Interviewer: The target is a bacterial acyl-CoA thioesterase: MITAEITVTAQFYDLDPMQVVWHGNYPRFLEEARCALLNLIGYNYVEMEQSGYLWPIVDMRLKYVRPIRFAQTVTVEAKLVEYENRLRVDYRIRDQATGEVLTKASTIQLAVAAKTQELCIECPAALVDRVKRLLP

The starting binder is a nanobody, numbered sequentially along its chain: QVQLVESGGGLVQPGGSLRLSCVDSRSISDNIIRNWYRQAPGKERELVAALGLGDSVLYADSVKGRFTISRDNAKNTVYLQMRDLKPEDTAVYYCNLFDVNDIDYSPWGQGTQVTVSS

Predicted starting complex, target first:
Amino acid sequence: MITAEITVTAQFYDLDPMQVVWHGNYPRFLEEARCALLNLIGYNYVEMEQSGYLWPIVDMRLKYVRPIRFAQTVTVEAKLVEYENRLRVDYRIRDQATGEVLTKASTIQLAVAAKTQELCIECPAALVDRVKRLLP
Amino acid sequence: QVQLVESGGGLVQPGGSLRLSCVDSRSISDNIIRNWYRQAPGKERELVAALGLGDSVLYADSVKGRFTISRDNAKNTVYLQMRDLKPEDTAVYYCNLFDVNDIDYSPWGQGTQVTVSS
């Protein structure tokens, strides 16, 4: 099971008029956790570019179970769920102190060959082989 | 010729500590993912800890909070600090490196035995 976790403390510039983290800021938190996950695999943005593939997000879902408040410290966990046909990452944002789940999310990325702009039906070996190195 | 040399294993009582070291005989770039695996007799090899790019870390659930992976690039060394050792941690521990710029470069060490006896 390949997972990565980061810590985020909500800042005043993250807030909306209701004094909670604005719903539009959550993708930035997800991206930081996803980058930590991809760094474990060795296939983050630099390696993706070098492999000749683009990796657009084609689906993003968030469920805002409870708000994140000013000065609250949360953990953002990214879990690699699918990697053979599409790159799917599931996320949980939790209160750091209590472990209470505050947010559930998922992203799906597909590979696009940079030279041809063609969508890949399966993930390229560049991703799959690197993921398999971490598995038993 | 690349050779990884693990050291620091041994016999320890439950609750004890050990620090494993893995030395790479050649200088390695910053694009190396560093891993510790272990294999108990009759079991499959399992990932214990990984130190990814940007110092991203992954630990097996069974060792989380007790083990710490780290590196010292000046010494070409990766460490596994093991604390609160338990009998189920008994295994041969292996170091493994993966170069993201040379996918064929993924050397393994010879392994070092860790035995935790009651």

How does it sit?

Designer: Every structure and outcome here is computed, with no experimental check. In CDR2, Leu53 pairs backbones with target Asn39, Ser56 hydrogen-bonds to target Ala36, and Ser56 and Leu58 rest against target Leu40. In CDR3, Phe98 lies against target Arg130 and Arg133, while Val100 contacts target Gly42 and Glu47 and hydrogen-bonds through its backbone to Arg130. Ser106 and framework Tyr37 both hydrogen-bond to target Arg133.

Interviewer: Does Gly52Tyr + Leu97Trp damage the interface?

Designer: Yes, predicted binding suffers badly. Gly52 in CDR2 only grazes target Asn39 and Leu40, as Leu97 in CDR3 does target Arg133. With two rings added, no reliable pose emerges, perhaps for lack of room.

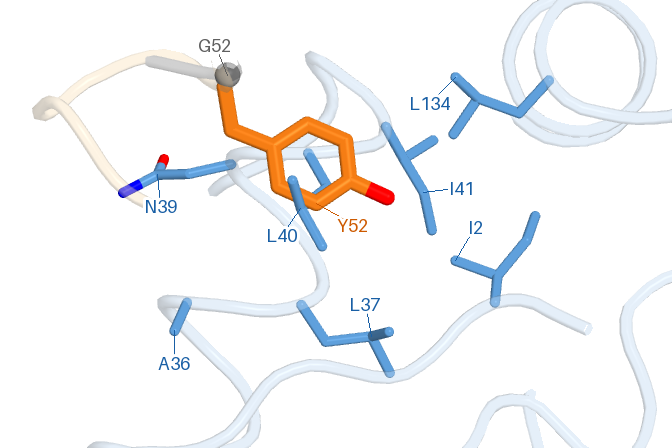
Gly52Tyr overlaid on the parent pose near target Asn39 and Leu40, with the old side chain gray, the new orange and target residues blue. Dashes in these pictures mark polar contacts in a single prediction; some don't hold up in repeat predictions, and the text doesn't count them.

Interviewer: Will Asn35Ile + Gly52Ser + Val100Glu bind worse?

Designer: Yes, far worse by prediction, with no dependable placement. Asn35 in CDR1 only brushes target Leu134. Glu100 would put negative charge beside target Glu47, but any of the mutations could be responsible.

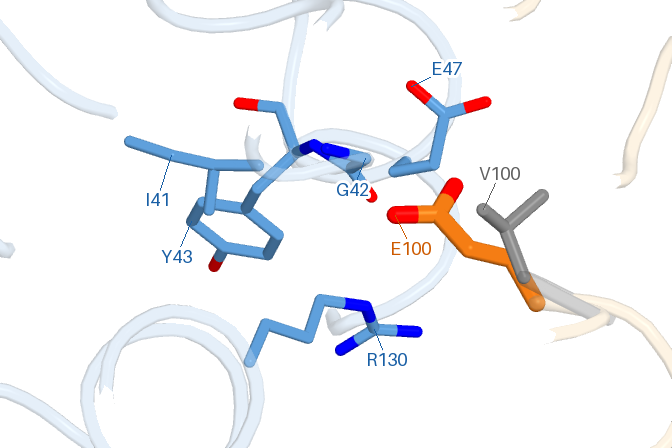
Val100Glu overlaid on the parent pose near target Gly42, Glu47 and Arg130.

Interviewer: Explain what Ile33Leu + Leu58Met + Asn101Leu does.

Designer: It enhances predicted binding and becomes the parent sequence. Leu33 in CDR1 settles against target Gly42, which isoleucine only skimmed. The longer, flexible Met58 keeps target Leu40 and reaches Ile2 and Thr3. Leu101 loses asparagine's faint touch on target Gln50. Tyr37 gains a hydrogen bond to target Leu134's backbone, while Val100 loses its bond to Arg130. Broader packing plausibly explains the gain.

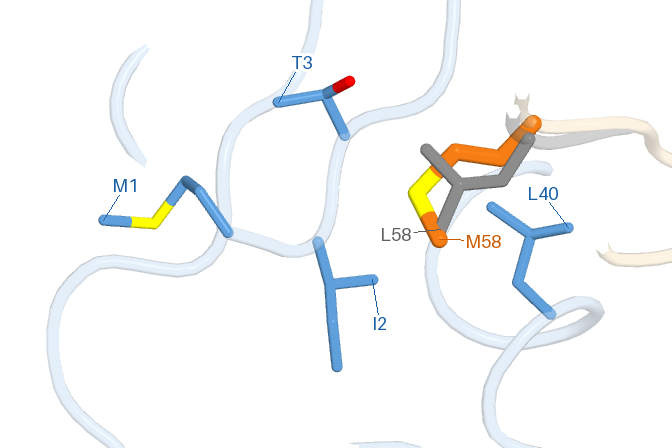
Leu58Met beside target Ile2, Thr3 and Leu40.

Interviewer: Does Gly52Asn + Ser56Tyr bind more tightly than the parent sequence?

Designer: No, expected binding is much weaker, and the pose is uncertain. Ser56 nestles against target Ala36 and Leu40, where tyrosine may be too large, and position 52 again acquires a side chain.

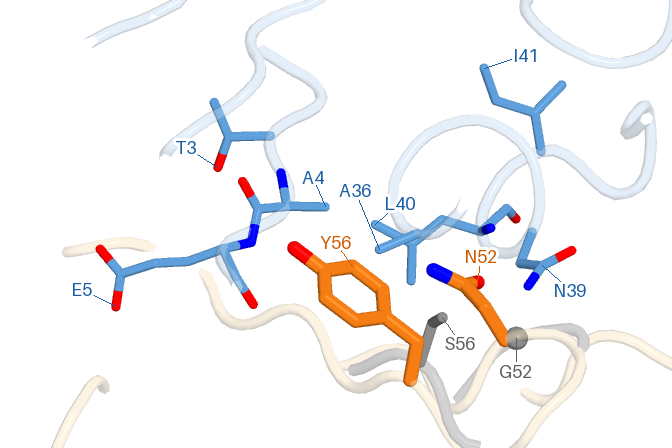
Ser56Tyr and Gly52Asn overlaid on the parent pose near target Ala36, Asn39 and Leu40.

Interviewer: Where does Leu53Phe + Phe98Arg stand?

Designer: Far behind in the predictions, without a convincing pose. Leu53 fits against target Asn39 and Gly42, and a ring may fit poorly. Arg98 would replace a face that packs against target Arg130 and Arg133 with another positive charge.

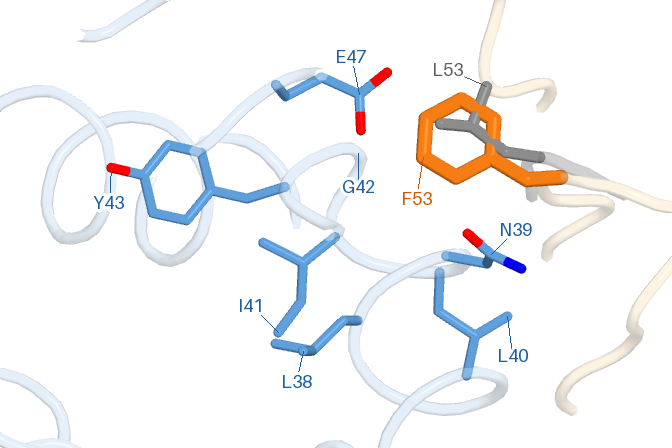
Leu53Phe overlaid on the parent pose near target Asn39 and Gly42.

Interviewer: Does Gly52Ala + Phe98Tyr harm the interface?

Designer: Yes, modelled binding falls sharply and no trustworthy pose remains. The additions are tiny: a methyl near target Asn39 and Leu40, and a hydroxyl near the target arginines. Position 52 may need glycine's compactness or backbone freedom.

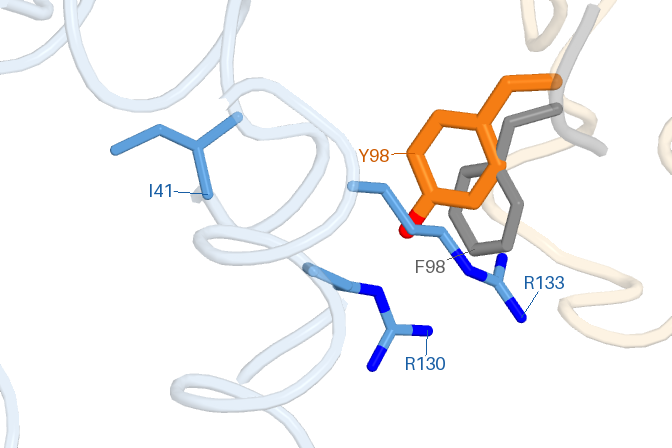
Phe98Tyr with target Ile41, Arg130 and Arg133.

Interviewer: Is Asn35Thr + Val57Trp + Phe98Tyr a worse binder?

Designer: Yes, it is predicted to be worse. Tyr98 keeps target Arg133 but loses Arg130, and Tyr37 loses its bond to target Leu134. Thr35 and CDR2's Trp57 make only glancing contacts. A pose survives with Tyr98, which points toward Ala52 as the previous candidate's larger problem.

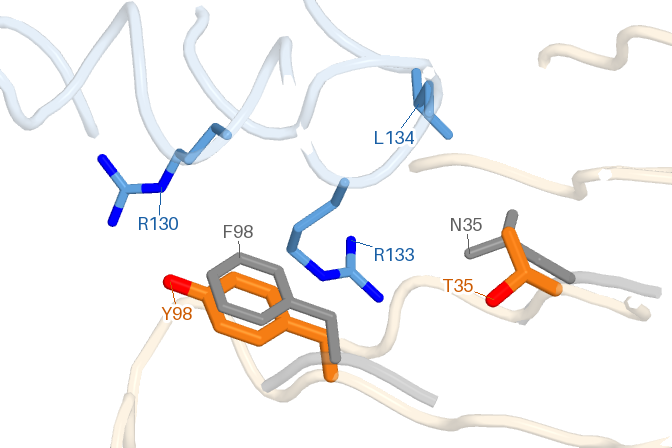
Phe98Tyr and Asn35Thr with target Arg130, Arg133 and Leu134.

Interviewer: What does Leu33Ile + Ile103Leu do?

Designer: It leaves predicted binding about unchanged, so the parent sequence stays. Ile33 loosens the contact with target Gly42, and CDR3's Leu103 remains marginal near target Arg130. Tyr105 takes over Phe98's packing on target Arg133, and Tyr37 reaches target Pro136, so gains may offset losses.

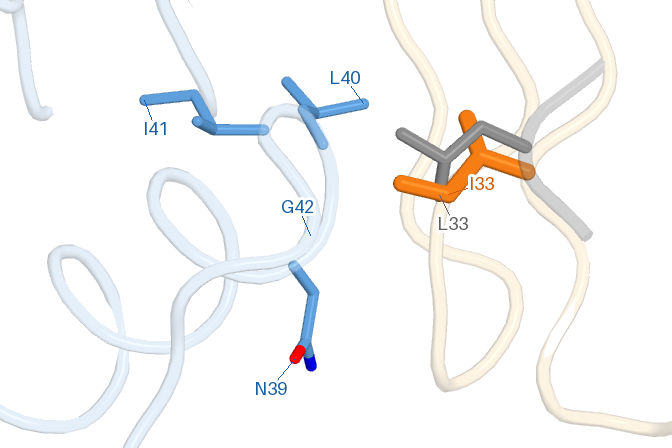
Leu33Ile beside target Asn39, Leu40, Ile41 and Gly42.

Interviewer: Does Gly52Leu + Leu53His tighten binding?

Designer: No, computed binding is far weaker, with no settled pose. A bulky side chain and a polar ring arrive together where the binder's backbone meets target Asn39, possibly disrupting that close approach.

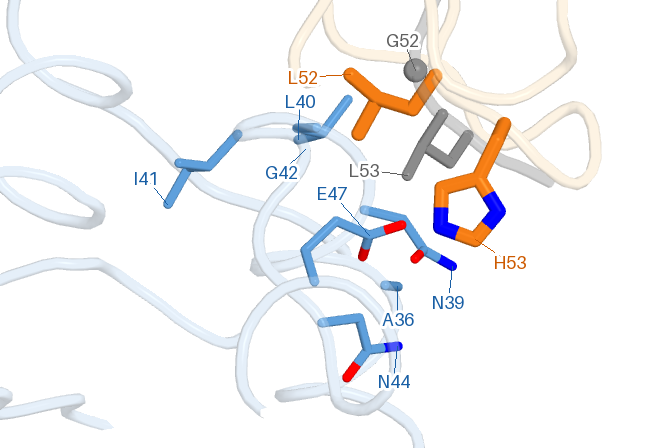
Leu53His and Gly52Leu overlaid on the parent pose near target Asn39, Leu40 and Gly42.

Interviewer: How does Asn35His + Val100Leu compare?

Designer: It is predicted to fall far behind. His35 gains packing against target Leu134, but Leu100 loses target Glu47 and hardly reaches Gly42. Tyr37's bond to Leu134 goes too, as do Met58's contact with target Thr3 and Phe98's with Arg130. Valine's shape may matter more than hydrophobicity alone.

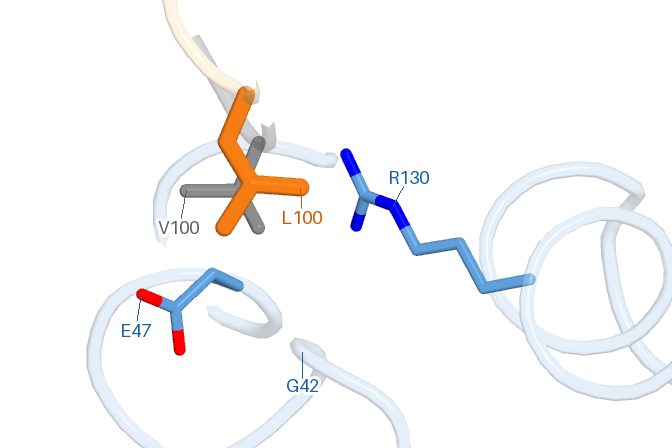
Val100Leu with target Gly42, Glu47 and Arg130.

Interviewer: Does Leu53His + Ser56Trp hurt the interface?

Designer: Yes, binding likely suffers greatly, and the placement is unreliable. Histidine replaces leucine's packing on target Asn39 and Gly42, while tryptophan may crowd target Ala36 and Leu40.

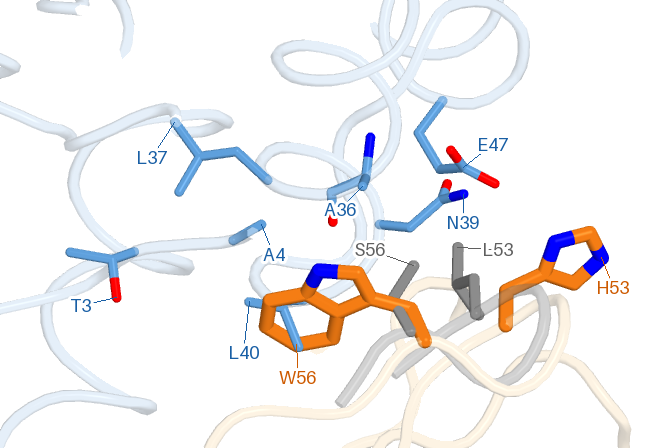
Leu53His and Ser56Trp overlaid on the parent pose near target Ala36, Asn39 and Leu40.

Interviewer: Will Ser56Val + Ser106Asn bind worse?

Designer: No, it is predicted to bind better, and becomes the parent sequence. Val56 gives up serine's hydrogen bond but keeps packing on target Ala36 and Leu40, a nonpolar patch that may suit it. Asn106 hydrogen-bonds to target Arg133, which Ser106 no longer steadily reached. Val100 regains its backbone bond to Arg130, though the Tyr37 bond to Leu134 and Met58 contact with Thr3 disappear. Either mutation could carry the gain.

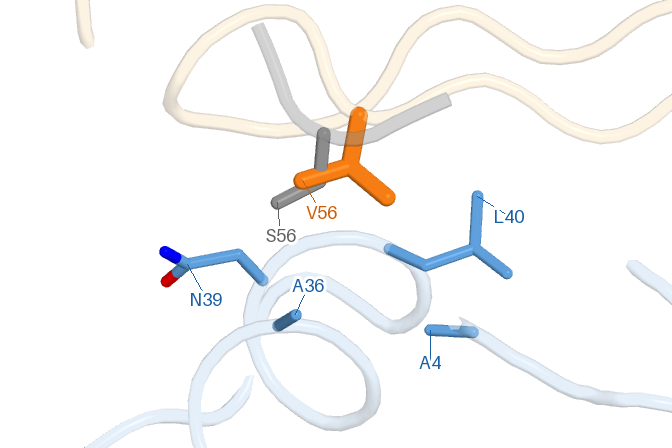
Ser56Val beside target Ala36 and Leu40.

Interviewer: Explain the effect of Val100Arg + Ile103Trp.

Designer: It severely impairs predicted binding, leaving no credible pose. Arginine might seem a partner for target Glu47, but it is much longer than valine and also near target Arg130. Trp103 adds bulk where isoleucine only grazed that arginine.

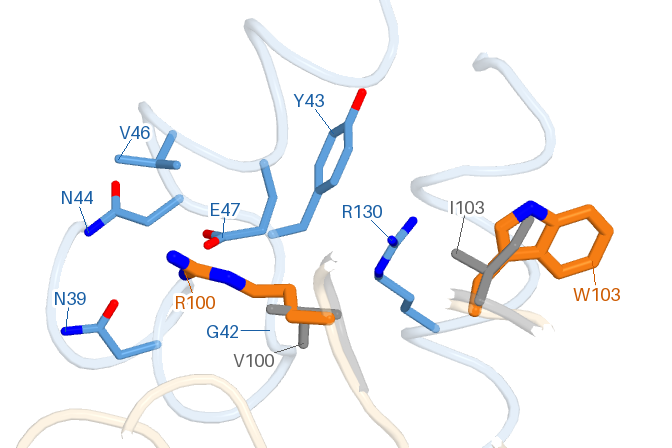
Val100Arg and Ile103Trp overlaid on the parent pose near target Gly42, Glu47 and Arg130.

Interviewer: Does Val57Thr + Ile103Pro bind more tightly?

Designer: Yes, by prediction, and it becomes the parent sequence. The contacts don't explain why: position 57 still just brushes target Leu40, and 103 target Arg130. Proline might stiffen CDR3, but that is conjecture.

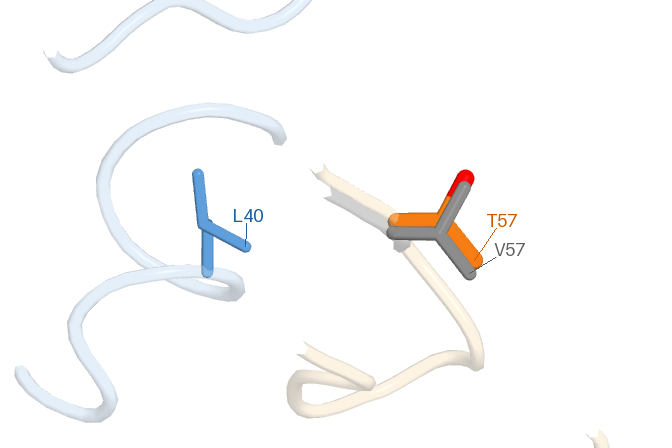
Val57Thr beside target Leu40.

Interviewer: Where does Leu33Gln + Asn96Val + Phe98Val stand?

Designer: Far behind, as modelled. Gln33 trades packing on target Gly42 for a hydrogen bond to Leu40's backbone, and Leu53 also loses Gly42. In CDR3, Val96 cannot make asparagine's hydrogen bond to target Arg133, Asn106 loses its own, and the smaller Val98 no longer covers target Arg130. New contacts from Leu101 to target Glu47 and Pro103 to both arginines apparently cannot compensate.

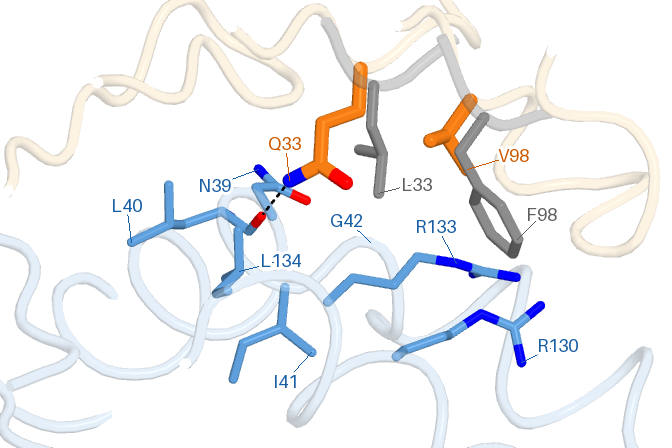
Leu33Gln and Phe98Val with target Leu40, Gly42, Arg130 and Arg133.

Interviewer: Does Asn35Lys + Leu53Gln + Val100Ala damage the interface?

Designer: Yes, expected binding drops steeply, with no clear pose. Lys35 would bring positive charge near target Arg133, Gln53 would make a packing residue polar, and Ala100 would offer less surface to target Gly42 and Glu47. Their effects cannot be separated.

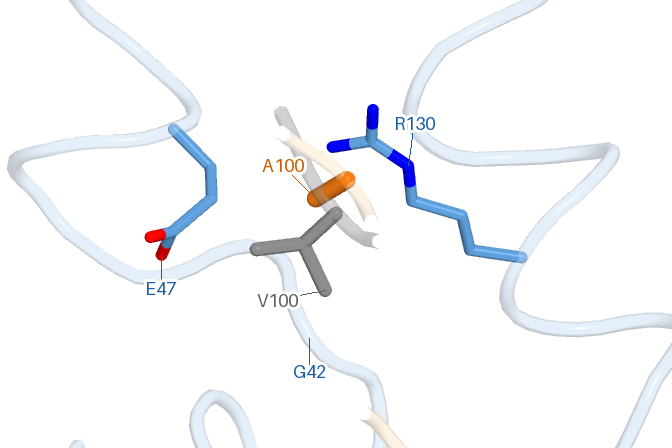
Val100Ala overlaid on the parent pose near target Gly42, Glu47 and Arg130.

Interviewer: Which design is best overall?

Designer: The one carrying Ile33Leu + Ser56Val + Val57Thr + Leu58Met + Asn101Leu + Ile103Pro + Ser106Asn, predicted to bind far better than the start, with a confident interface: QVQLVESGGGLVQPGGSLRLSCVDSRSISDNILRNWYRQAPGKERELVAALGLGDVTMYADSVKGRFTISRDNAKNTVYLQMRDLKPEDTAVYYCNLFDVLDPDYNPWGQGTQVTVSS

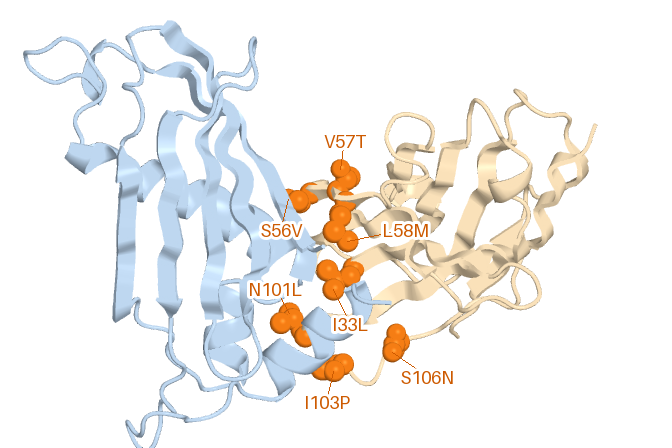
The final complex, target pale blue and binder pale orange, with side chains that differ from the start as orange spheres.

Interviewer: What does this target want from a binder?

Designer: The predictions favor modest nonpolar side chains around target Ala36 to Gly42: binder Leu53 with its backbone paired to Asn39, Val56 on Ala36 and Leu40, Leu33 on Gly42, and Met58 spanning Ile2, Leu40 and Leu134. Framework Leu47 also covers target Leu134. Around target Arg130 and Arg133, they favor Phe98's flat ring and neutral hydrogen-bond partners for Arg133: Tyr37, Asn96 and Asn106. Compact Val100 links Arg130 with target Gly42 and Glu47.

They disfavor any side chain at binder position 52, large aromatics at 56, and replacing Asn35, Leu53, Phe98 or Val100. Every candidate combines mutations, so those individual preferences remain inferences.